Our target is a YwqK family antitoxin from Gammaproteobacteria, or possibly one domain of it. The site spans strands, loops and a helical stretch, and we approach it with a nanobody. Every structure and binding effect here is a prediction; none of these binders has been made or tested.

The target's sequence is: MFFIVQDFYASGEKRTEPFLVSDIEKAKQDNFDLLSYDQMAINGLLITWFNNGQVERKGVFDQGKRKGLWVTWYDNGQKRSSGHYKNGLKEGTWTVWYQSGNRMQKGYFQADRREGVWIYWYDINGKKKEAGRYNDDYRVERWNYWNDKGSLVKSEIKETDAEGNATL

The starting nanobody is: QVQLQESGGGLVQAGGSLRLSCAVSGITVSSPSTYWYRQAPGKQRELVAIIEDDGGIRYADSAKGRFTISRDNTKNTVYLQMDNLKPEDTAVYYCNAYRLRENYWGQGTQVTVSS

This is the structural model for those sequences.
């Protein structure tokens, strides 16, 4: 059984589009405006809005689990994050931006764990800050670090533990 | 195993400030979405502030303008700076992290604001 809910700012602007929940008691918490949507039993499309009418986030839930493309924005209309979920876990390529529109980080997730090449950037000039590889959320192999002038300031090989697993 | 440890609570006069810390262990540099909740005696637990894994920040109406959430990824620690405290802010404050479809809770830290 699904219930239709919609939340509004105290000033009257919509906070959400109407959305479906399967558990009305979870949806009746007095903190809709606090946005623990992952802990509500949402099914179907969720769209939320900033008070100024700009879109804040958009994506789909399947029985309380995020799936497919999810996008979030800053209140100035710039993208904040974009990527896919599978069964409530991040999957595939994810990008995060600064409010300026400059890229902050980009890389791959496998079941919510960082995997493969990851790149981090400075906001001020868009230059690389850190780059390297993850295996199962652990930094592995060579990691490079630059200052905001673009100069390499550190390069290190990440070691494994006694069992051959990556270390933090 | 993901573990959370709150600290920084205490007794403070109205108008004063406290900084709460939530140290997260058993997790990599991939900082999870982290939530501050509070529960006053005889009341339901309420969400106070959120810092999402992508850096998105949101506040309860009661916290806006007075509380600031932040994160230090080098220490895997999330902070809640509480300024201009009021007696109604008296509560046990809990941090919560959501990762891999699981919720992790700290034990809580008591904040008491006297008039």
């Amino acid at each position: 059984m699904f219930f239709i809910v919609q939340d509004f700012y105290a000033s009257g602007e919509k906070r959400t589009e109407p959305f479906l929940v399967s558990d009305i008691e979870k949806a009746k918490q007095d903190n809709f405006d606090l946005l623990s949507y992952d802990q509500m039993a949402i099914n179907g499309l969720l769209i939320t809005w900033f008070n100024n009418g700009q879109v804040e986030r958009k994506g789909v839930f399947d029985q309380g689990k995020r799936k497919g493309l999810w996008v979030t924005w800053y209140d100035n209309g710039q993208k904040r994050s974009s990527g896919h979920y599978k069964n409530g876990l991040k999957e595939g390529t994810w990008t995060v931006w600064y409010q300026s529109g400059n890229r902050m980080q980009k890389g791959y997730f496998q079941a919510d764990r960082r995997e493969g090449v990851w790149i981090y950037w400075y906001d001020i000039n868009g230059k690389k800050k850190e780059a390297g590889r993850y295996n199962d959320d652990y930094r592995v192999e060579r990691w490079n670090y630059w200052n905001d002038k673009g100069s390499l300031v550190k390069s290190e090989i990440k070691e494994t533990d006694a069992e051959g697993n990556a270390t933090l | 195993q993901v573990q959370l440890q709150e600290s920084g609570g205490g007794l403070v006069q109205a108008g004063g400030s406290l900084r709460l810390s939530c140290a997260v262990s058993g997790i990599t540099v991939s900082s999870p979405s982290t939530y501050w909740y509070r529960q006053a005696p005889g009341k339901q637990r309420e969400l106070v502030a959120i810092i999402e894994d992508d850096g998105g920040i949101r506040y309860a109406d009661s916290a806006k303008g007075r509380f600031t959430i932040s994160r230090d990824n080098t220490k895997n620690t999330v902070y809640l700076q509480m300024d201009n405290l009021k007696p109604e802010d008296t509560a046990v404050y809990y941090c919560n992290a959501y990762r891999l479809r699981e919720n992790y809770w700290g034990q809580g830290t008591q904040v008491t604001v006297s008039s």

Numbering is sequential along each chain, with no antibody scheme. Initially, the binder's CDR1 lies by target Tyr134 and Asp137, CDR2 forms salt bridges with target Arg57, Arg80 and Lys90, and CDR3 reaches target Leu89, Asp112 and Arg113. All substitutions are in the binder, and each mutant is built on the best so far, our working design.

## Mutant 1

T28S+N103G — predicted call: worse. Binder Thr28 in CDR1 hydrogen-bonds to target Asp137 and rests against it, while Asn103 in CDR3 only grazes target Gln39. The mutant cannot be placed reliably, so we have no new contacts to explain the loss. We keep the starting design.

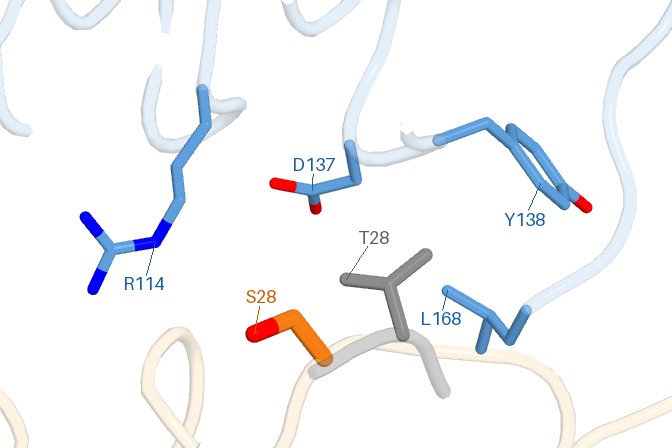
T28S near Arg114, Asp137 and Tyr138, with the old side chain gray, the new one orange and target residues blue. These views use one predicted model apiece and draw its polar contacts as dashes; only those that persist from model to model count as bonds in the text.

## Mutant 2

Relative to the working design, S30P+G56E makes the predicted interaction much weaker. Binder Ser30 in CDR1 brushes target Arg114 and Asp137, and Gly56 in CDR2 brushes target Arg80. No dependable pose emerges. Proline restricts a backbone, and replacing glycine removes flexibility, so either loop may be strained. Neither substitution stays.

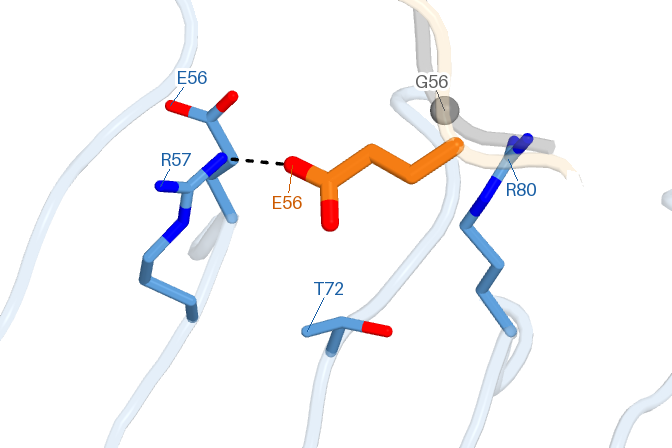
G56E with target Glu56, Arg57 and Arg80.

## Mutant 3

Next we look at P32L+R99Y. Predicted call: greatly reduces binding. Binder Pro32 in CDR1 has no steady partner, but Arg99 in CDR3 forms a salt bridge with target Asp137, despite target Arg113 nearby. Tyrosine cannot supply that charge, a plausible cause, though the mutant's placement is uncertain. We discard it.

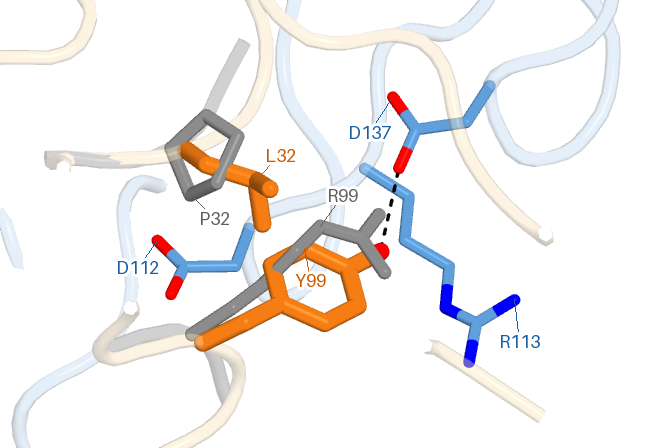
R99Y and P32L with target Asp112, Arg113 and Asp137.

## Mutant 4

Incorporating T28D+D54G+G56P+R99H is expected to reduce affinity sharply. Again there is no trustworthy pose, and several suspects. Binder Asp54 in CDR2 gives up the side chain that pairs with target Arg80 and hydrogen-bonds to Thr72 and Ser81. Target Asp137 would face an acid at binder position 28, with a mostly neutral histidine replacing its arginine partner. The starting design stands.

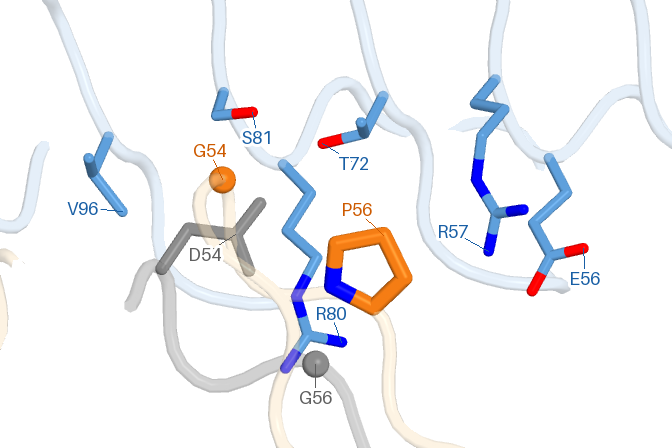
D54G and G56P with target Thr72, Arg80 and Ser81.

## Mutant 5

The S30N+D53W mutant boosts predicted affinity for the target. In CDR2, binder Asp53 trades its salt bridge with target Lys90 for a tryptophan lying against Lys90, Trp94, Val96 and Phe109. These rings and hydrocarbon chains form a patch that should suit a large aromatic. Binder Asn30 makes a backbone hydrogen bond to target Arg114.

The pose shifts too. Binder Gly26 and Ser31 gain hydrogen bonds to target Tyr138 and Asp137, and binder Tyr35 meets target Leu35, while contacts to target Tyr134, Leu34 and Thr72 lapse. This becomes our working design.

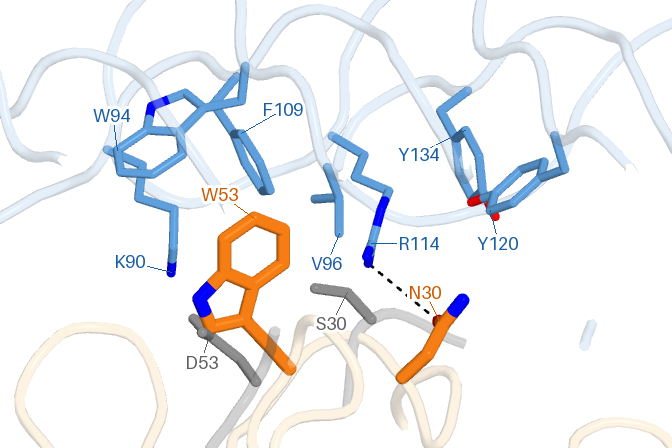
D53W and S30N with target Lys90, Trp94, Val96, Phe109 and Arg114.

## Mutant 6

What T28S+W53D does to modelled binding is reduce it. Binder Asp53 recovers the Lys90 salt bridge but abandons the target's hydrophobic patch, and position 28 leaves target Leu168, barely reaching Asp137. The pose shifts, and binder Gly26 and Ser31 lose their hydrogen bonds. This suggests the patch is worth more than the ion pair, although two positions change. We keep the tryptophan design.

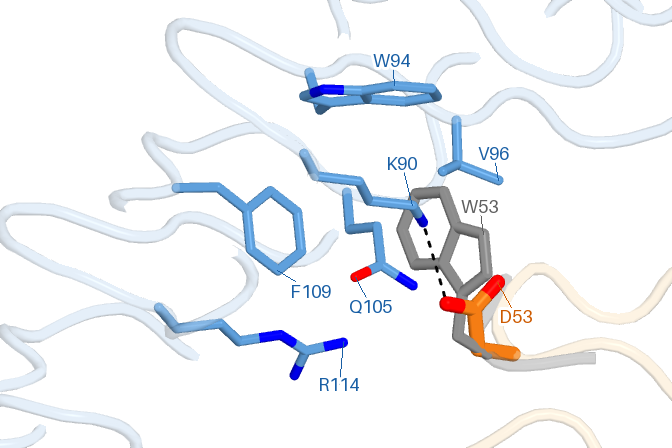
W53D with target Lys90, Trp94, Val96 and Phe109.

## Mutant 7

E52S+W53D — computed call: far worse. Besides removing the tryptophan, this takes away binder Glu52, which pairs with target Arg57 and Arg80. No reliable pose remains, perhaps because CDR2 loses two neighbouring holds together. The working design is unchanged.

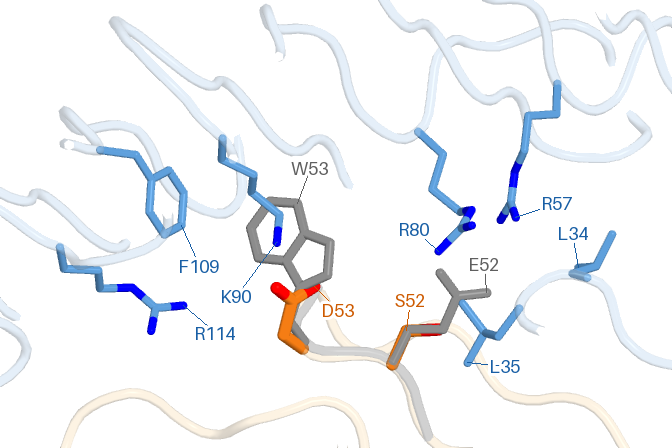
W53D and E52S, laid onto the earlier design's pose, with target Arg57, Arg80, Lys90 and Phe109.

## Mutant 8

Relative to the working design, Y59I+R101D makes the computed interaction far weaker. Binder Arg101 in CDR3 lies along target Gly88 and Leu89; aspartate instead forms a salt bridge with target Lys65. That looks attractive, but the pose shifts, and binder Tyr35 and Leu100 lose their packing on target Leu35 and Arg113. Binder position 59 in CDR2, previously unengaged, just skims target Leu34. Arginine's reach may matter more than matching the lysine's charge. We drop both substitutions.

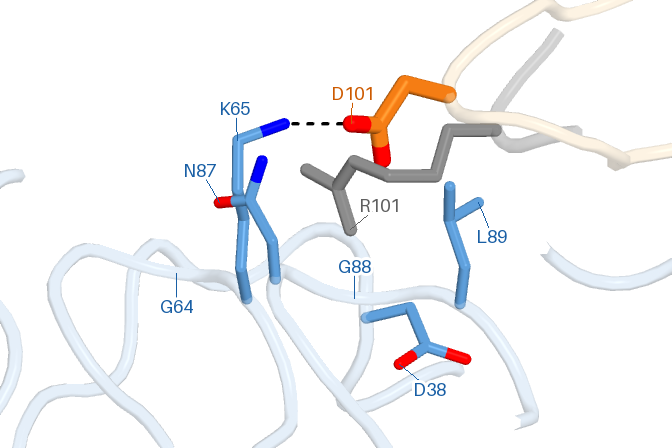
R101D with target Lys65, Gly88 and Leu89.

## Mutant 9

Now consider G26A+R101I. Predicted call: strongly reduces binding. Binder position 26 in CDR1 loses its backbone hydrogen bond to target Tyr138, and Ile101 finds no steady partner. The nanobody takes a different pose altogether, so we cannot trace the loss to either position. We set this mutant aside.

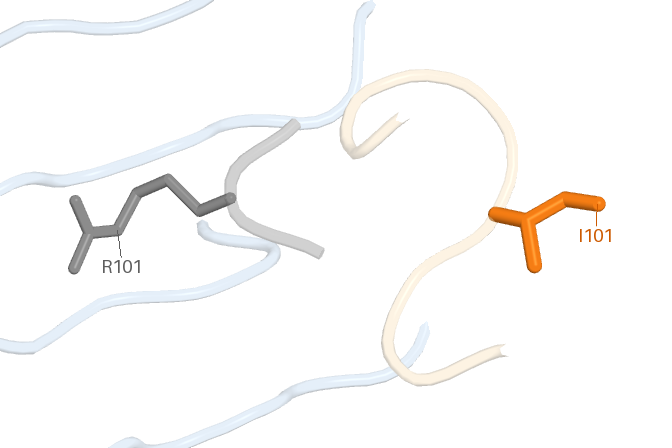
R101I, with the old binder laid onto the new pose and no target residue close enough to draw.

## Mutant 10

Incorporating N30S+R101K is expected to leave affinity about the same. Binder Ser30 only grazes target Arg114, but Ser31 switches its hydrogen bond from target Asp137 to that arginine, and binder Asp54 gains contacts with target Thr72 and Arg80. Lys101 loses the packing on target Gly88 and Leu89 and sits near the like-charged Lys65. So a long, basic residue seems tolerable here even without that packing, possibly helped by the gains elsewhere. We stay with the working design.

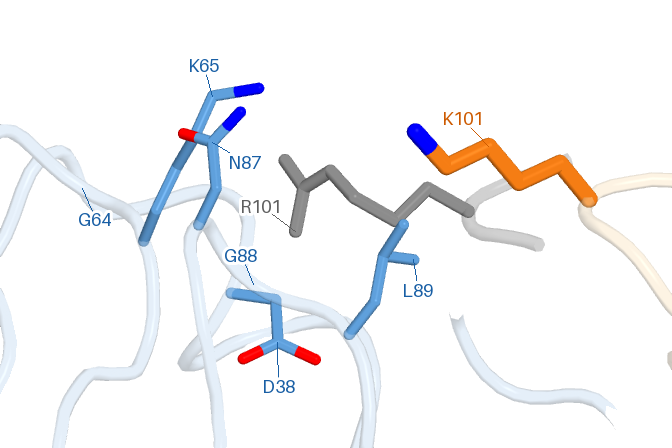
R101K with target Lys65, Gly88 and Leu89.

## Mutant 11

The T28G+Y59T mutant largely spares predicted affinity. Binder position 28 lets go of target Leu168, position 59 remains unengaged, and binder Asp54 settles against target Arg80 and Ser81. Threonine 28 thus appears dispensable here, which weakens the case against serine in mutant 6. Nothing is carried forward.

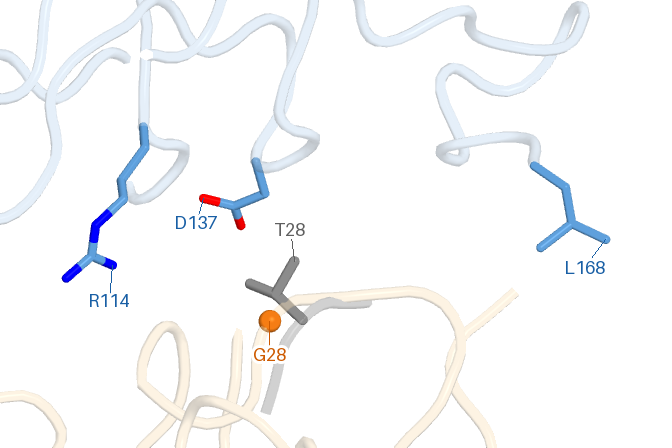
T28G with target Arg114, Asp137 and Leu168.

## Mutant 12

What R58S+Y59R does to modelled binding is essentially nothing. Binder Arg58 in CDR2 has a salt bridge with target Glu56, whereas serine merely brushes target Leu34, and Arg59 finds no lasting contact. That bridge may be worth little because target Arg57 is close enough to repel the arginine. The working design holds.

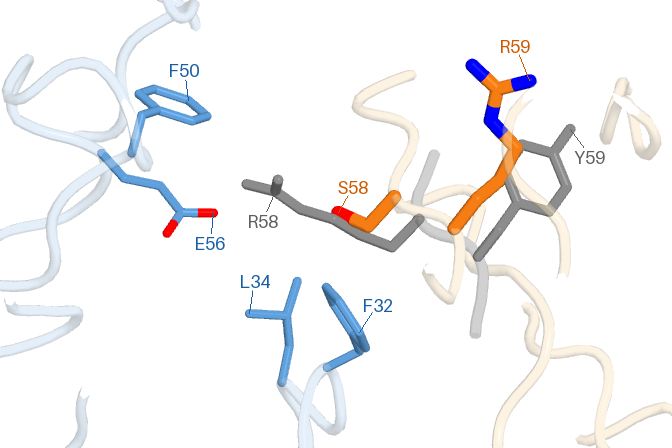
R58S and Y59R with target Leu34 and Glu56.

## Mutant 13

E52Y+L100Q — predicted call: better. In CDR3, binder Gln100 keeps leucine's backbone hydrogen bond and packing with target Asp112. It gives up Arg113, but its amide adds a hydrogen bond to the backbone of target Ala111, which leucine cannot make. Binder Tyr52 surrenders both salt bridges and scarcely meets target Arg80, while Trp53 gains a backbone hydrogen bond to target Arg114. The new hydrogen bonds may outweigh the lost ion pairs. We carry both substitutions forward.

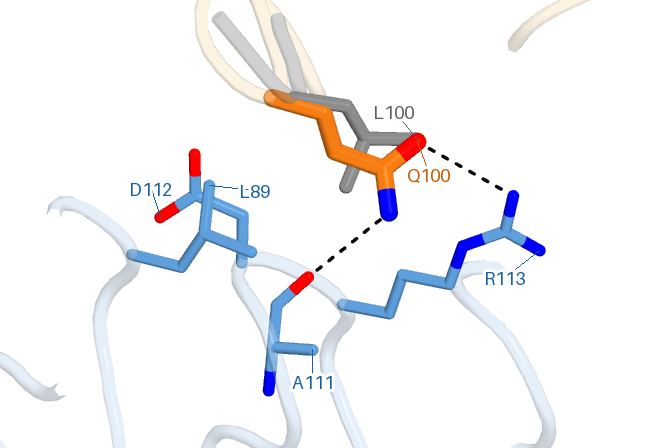
L100Q with target Ala111, Asp112 and Arg113.

## Mutant 14

Relative to the new working design, N30S+Y52S+Q100L+R101G makes the predicted interaction much weaker. Binder Ser30 keeps the backbone bond to target Arg114, but Ser52 has no steady contact. Leu100 moves onto target Leu89, losing Ala111 and Asp112. Gly101 forfeits arginine's packing and its hydrogen bond to the backbone of target Gly64. Binder Tyr98 also loses its hydrogen bond to target Asp38, and Thr28 leaves target Tyr138. A loosened CDR3 probably contributes, and we keep mutant 13.

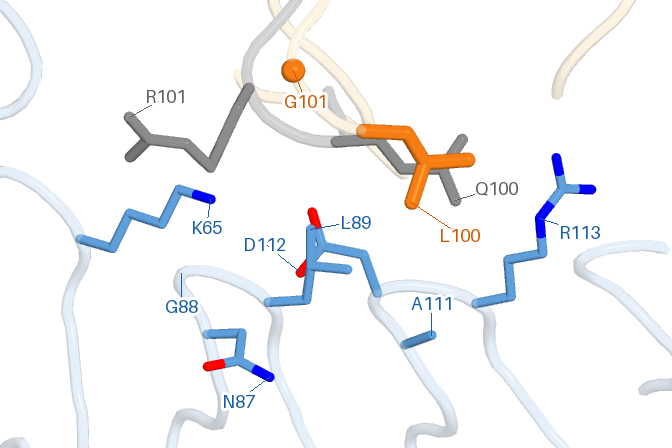
Q100L and R101G with target Gly88, Leu89, Ala111 and Asp112.

## Mutant 15

Here we look at I27V+Y35R+D54E+R58H. Predicted call: enhances binding. In CDR1, binder Arg35 keeps tyrosine's contact with target Leu35, loses Leu34 and adds a salt bridge to Asp33; Val27 stays peripheral. Binder Glu54 preserves aspartate's contacts with target Arg80, Val96 and Gln105. His58 disengages, losing both the attraction to target Glu56 and the repulsion from Arg57.

Binder Ile50 now also rests on target Asp33, Tyr52 hydrogen-bonds to the backbone of target Leu34, and Asn30 adds a hydrogen bond to target Arg114. A firmer hold around Asp33 may explain the gain, but no substitution is isolated. We adopt all four.

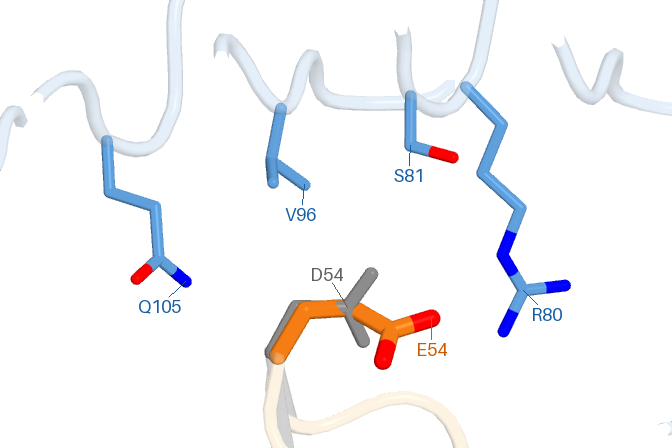
D54E with target Arg80, Val96 and Gln105.

## What the target wants

Mutant 15 is our best design, carrying I27V+S30N+Y35R+E52Y+D53W+D54E+R58H+L100Q. Its interface is modelled with confidence, and its predicted binding is far better than at the start.

Its sequence is: QVQLQESGGGLVQAGGSLRLSCAVSGVTVNSPSTRWYRQAPGKQRELVAIIYWEGGIHYADSAKGRFTISRDNTKNTVYLQMDNLKPEDTAVYYCNAYRQRENYWGQGTQVTVSS

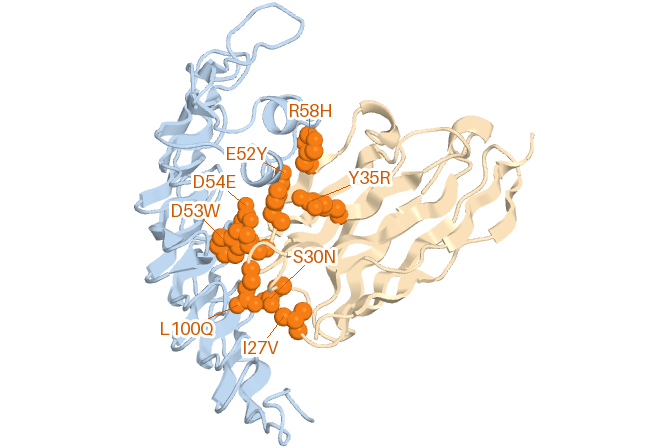
The final complex, with the target pale blue, the binder pale orange and side chains that differ from the start as orange spheres.

The predictions favor a large aromatic at binder position 53, covering target Lys90, Trp94, Val96 and Phe109, beside an acid at 54 for target Arg80. Around target Asp33 to Asp38, they favor arginine at binder position 35 and tyrosines at 52 and 98. CDR3 does best with Arg99 facing target Asp137, Gln100 reaching the target's Ala111 backbone, and a long, basic residue at 101. CDR1 supplies hydrogen bonds to target Arg114, Tyr134, Asp137 and Tyr138, while binder positions 58 and 59 appear permissive.

Because substitutions always come in groups, the warnings are inferences. The predictions disfavor returning to aspartate at binder position 53, shrinking 52 to serine, replacing Gly56, or removing the positive charge at 99 or 101. They also caution against chasing salt bridges, since those to target Lys65 and Lys90 appear in mutants that lose ground.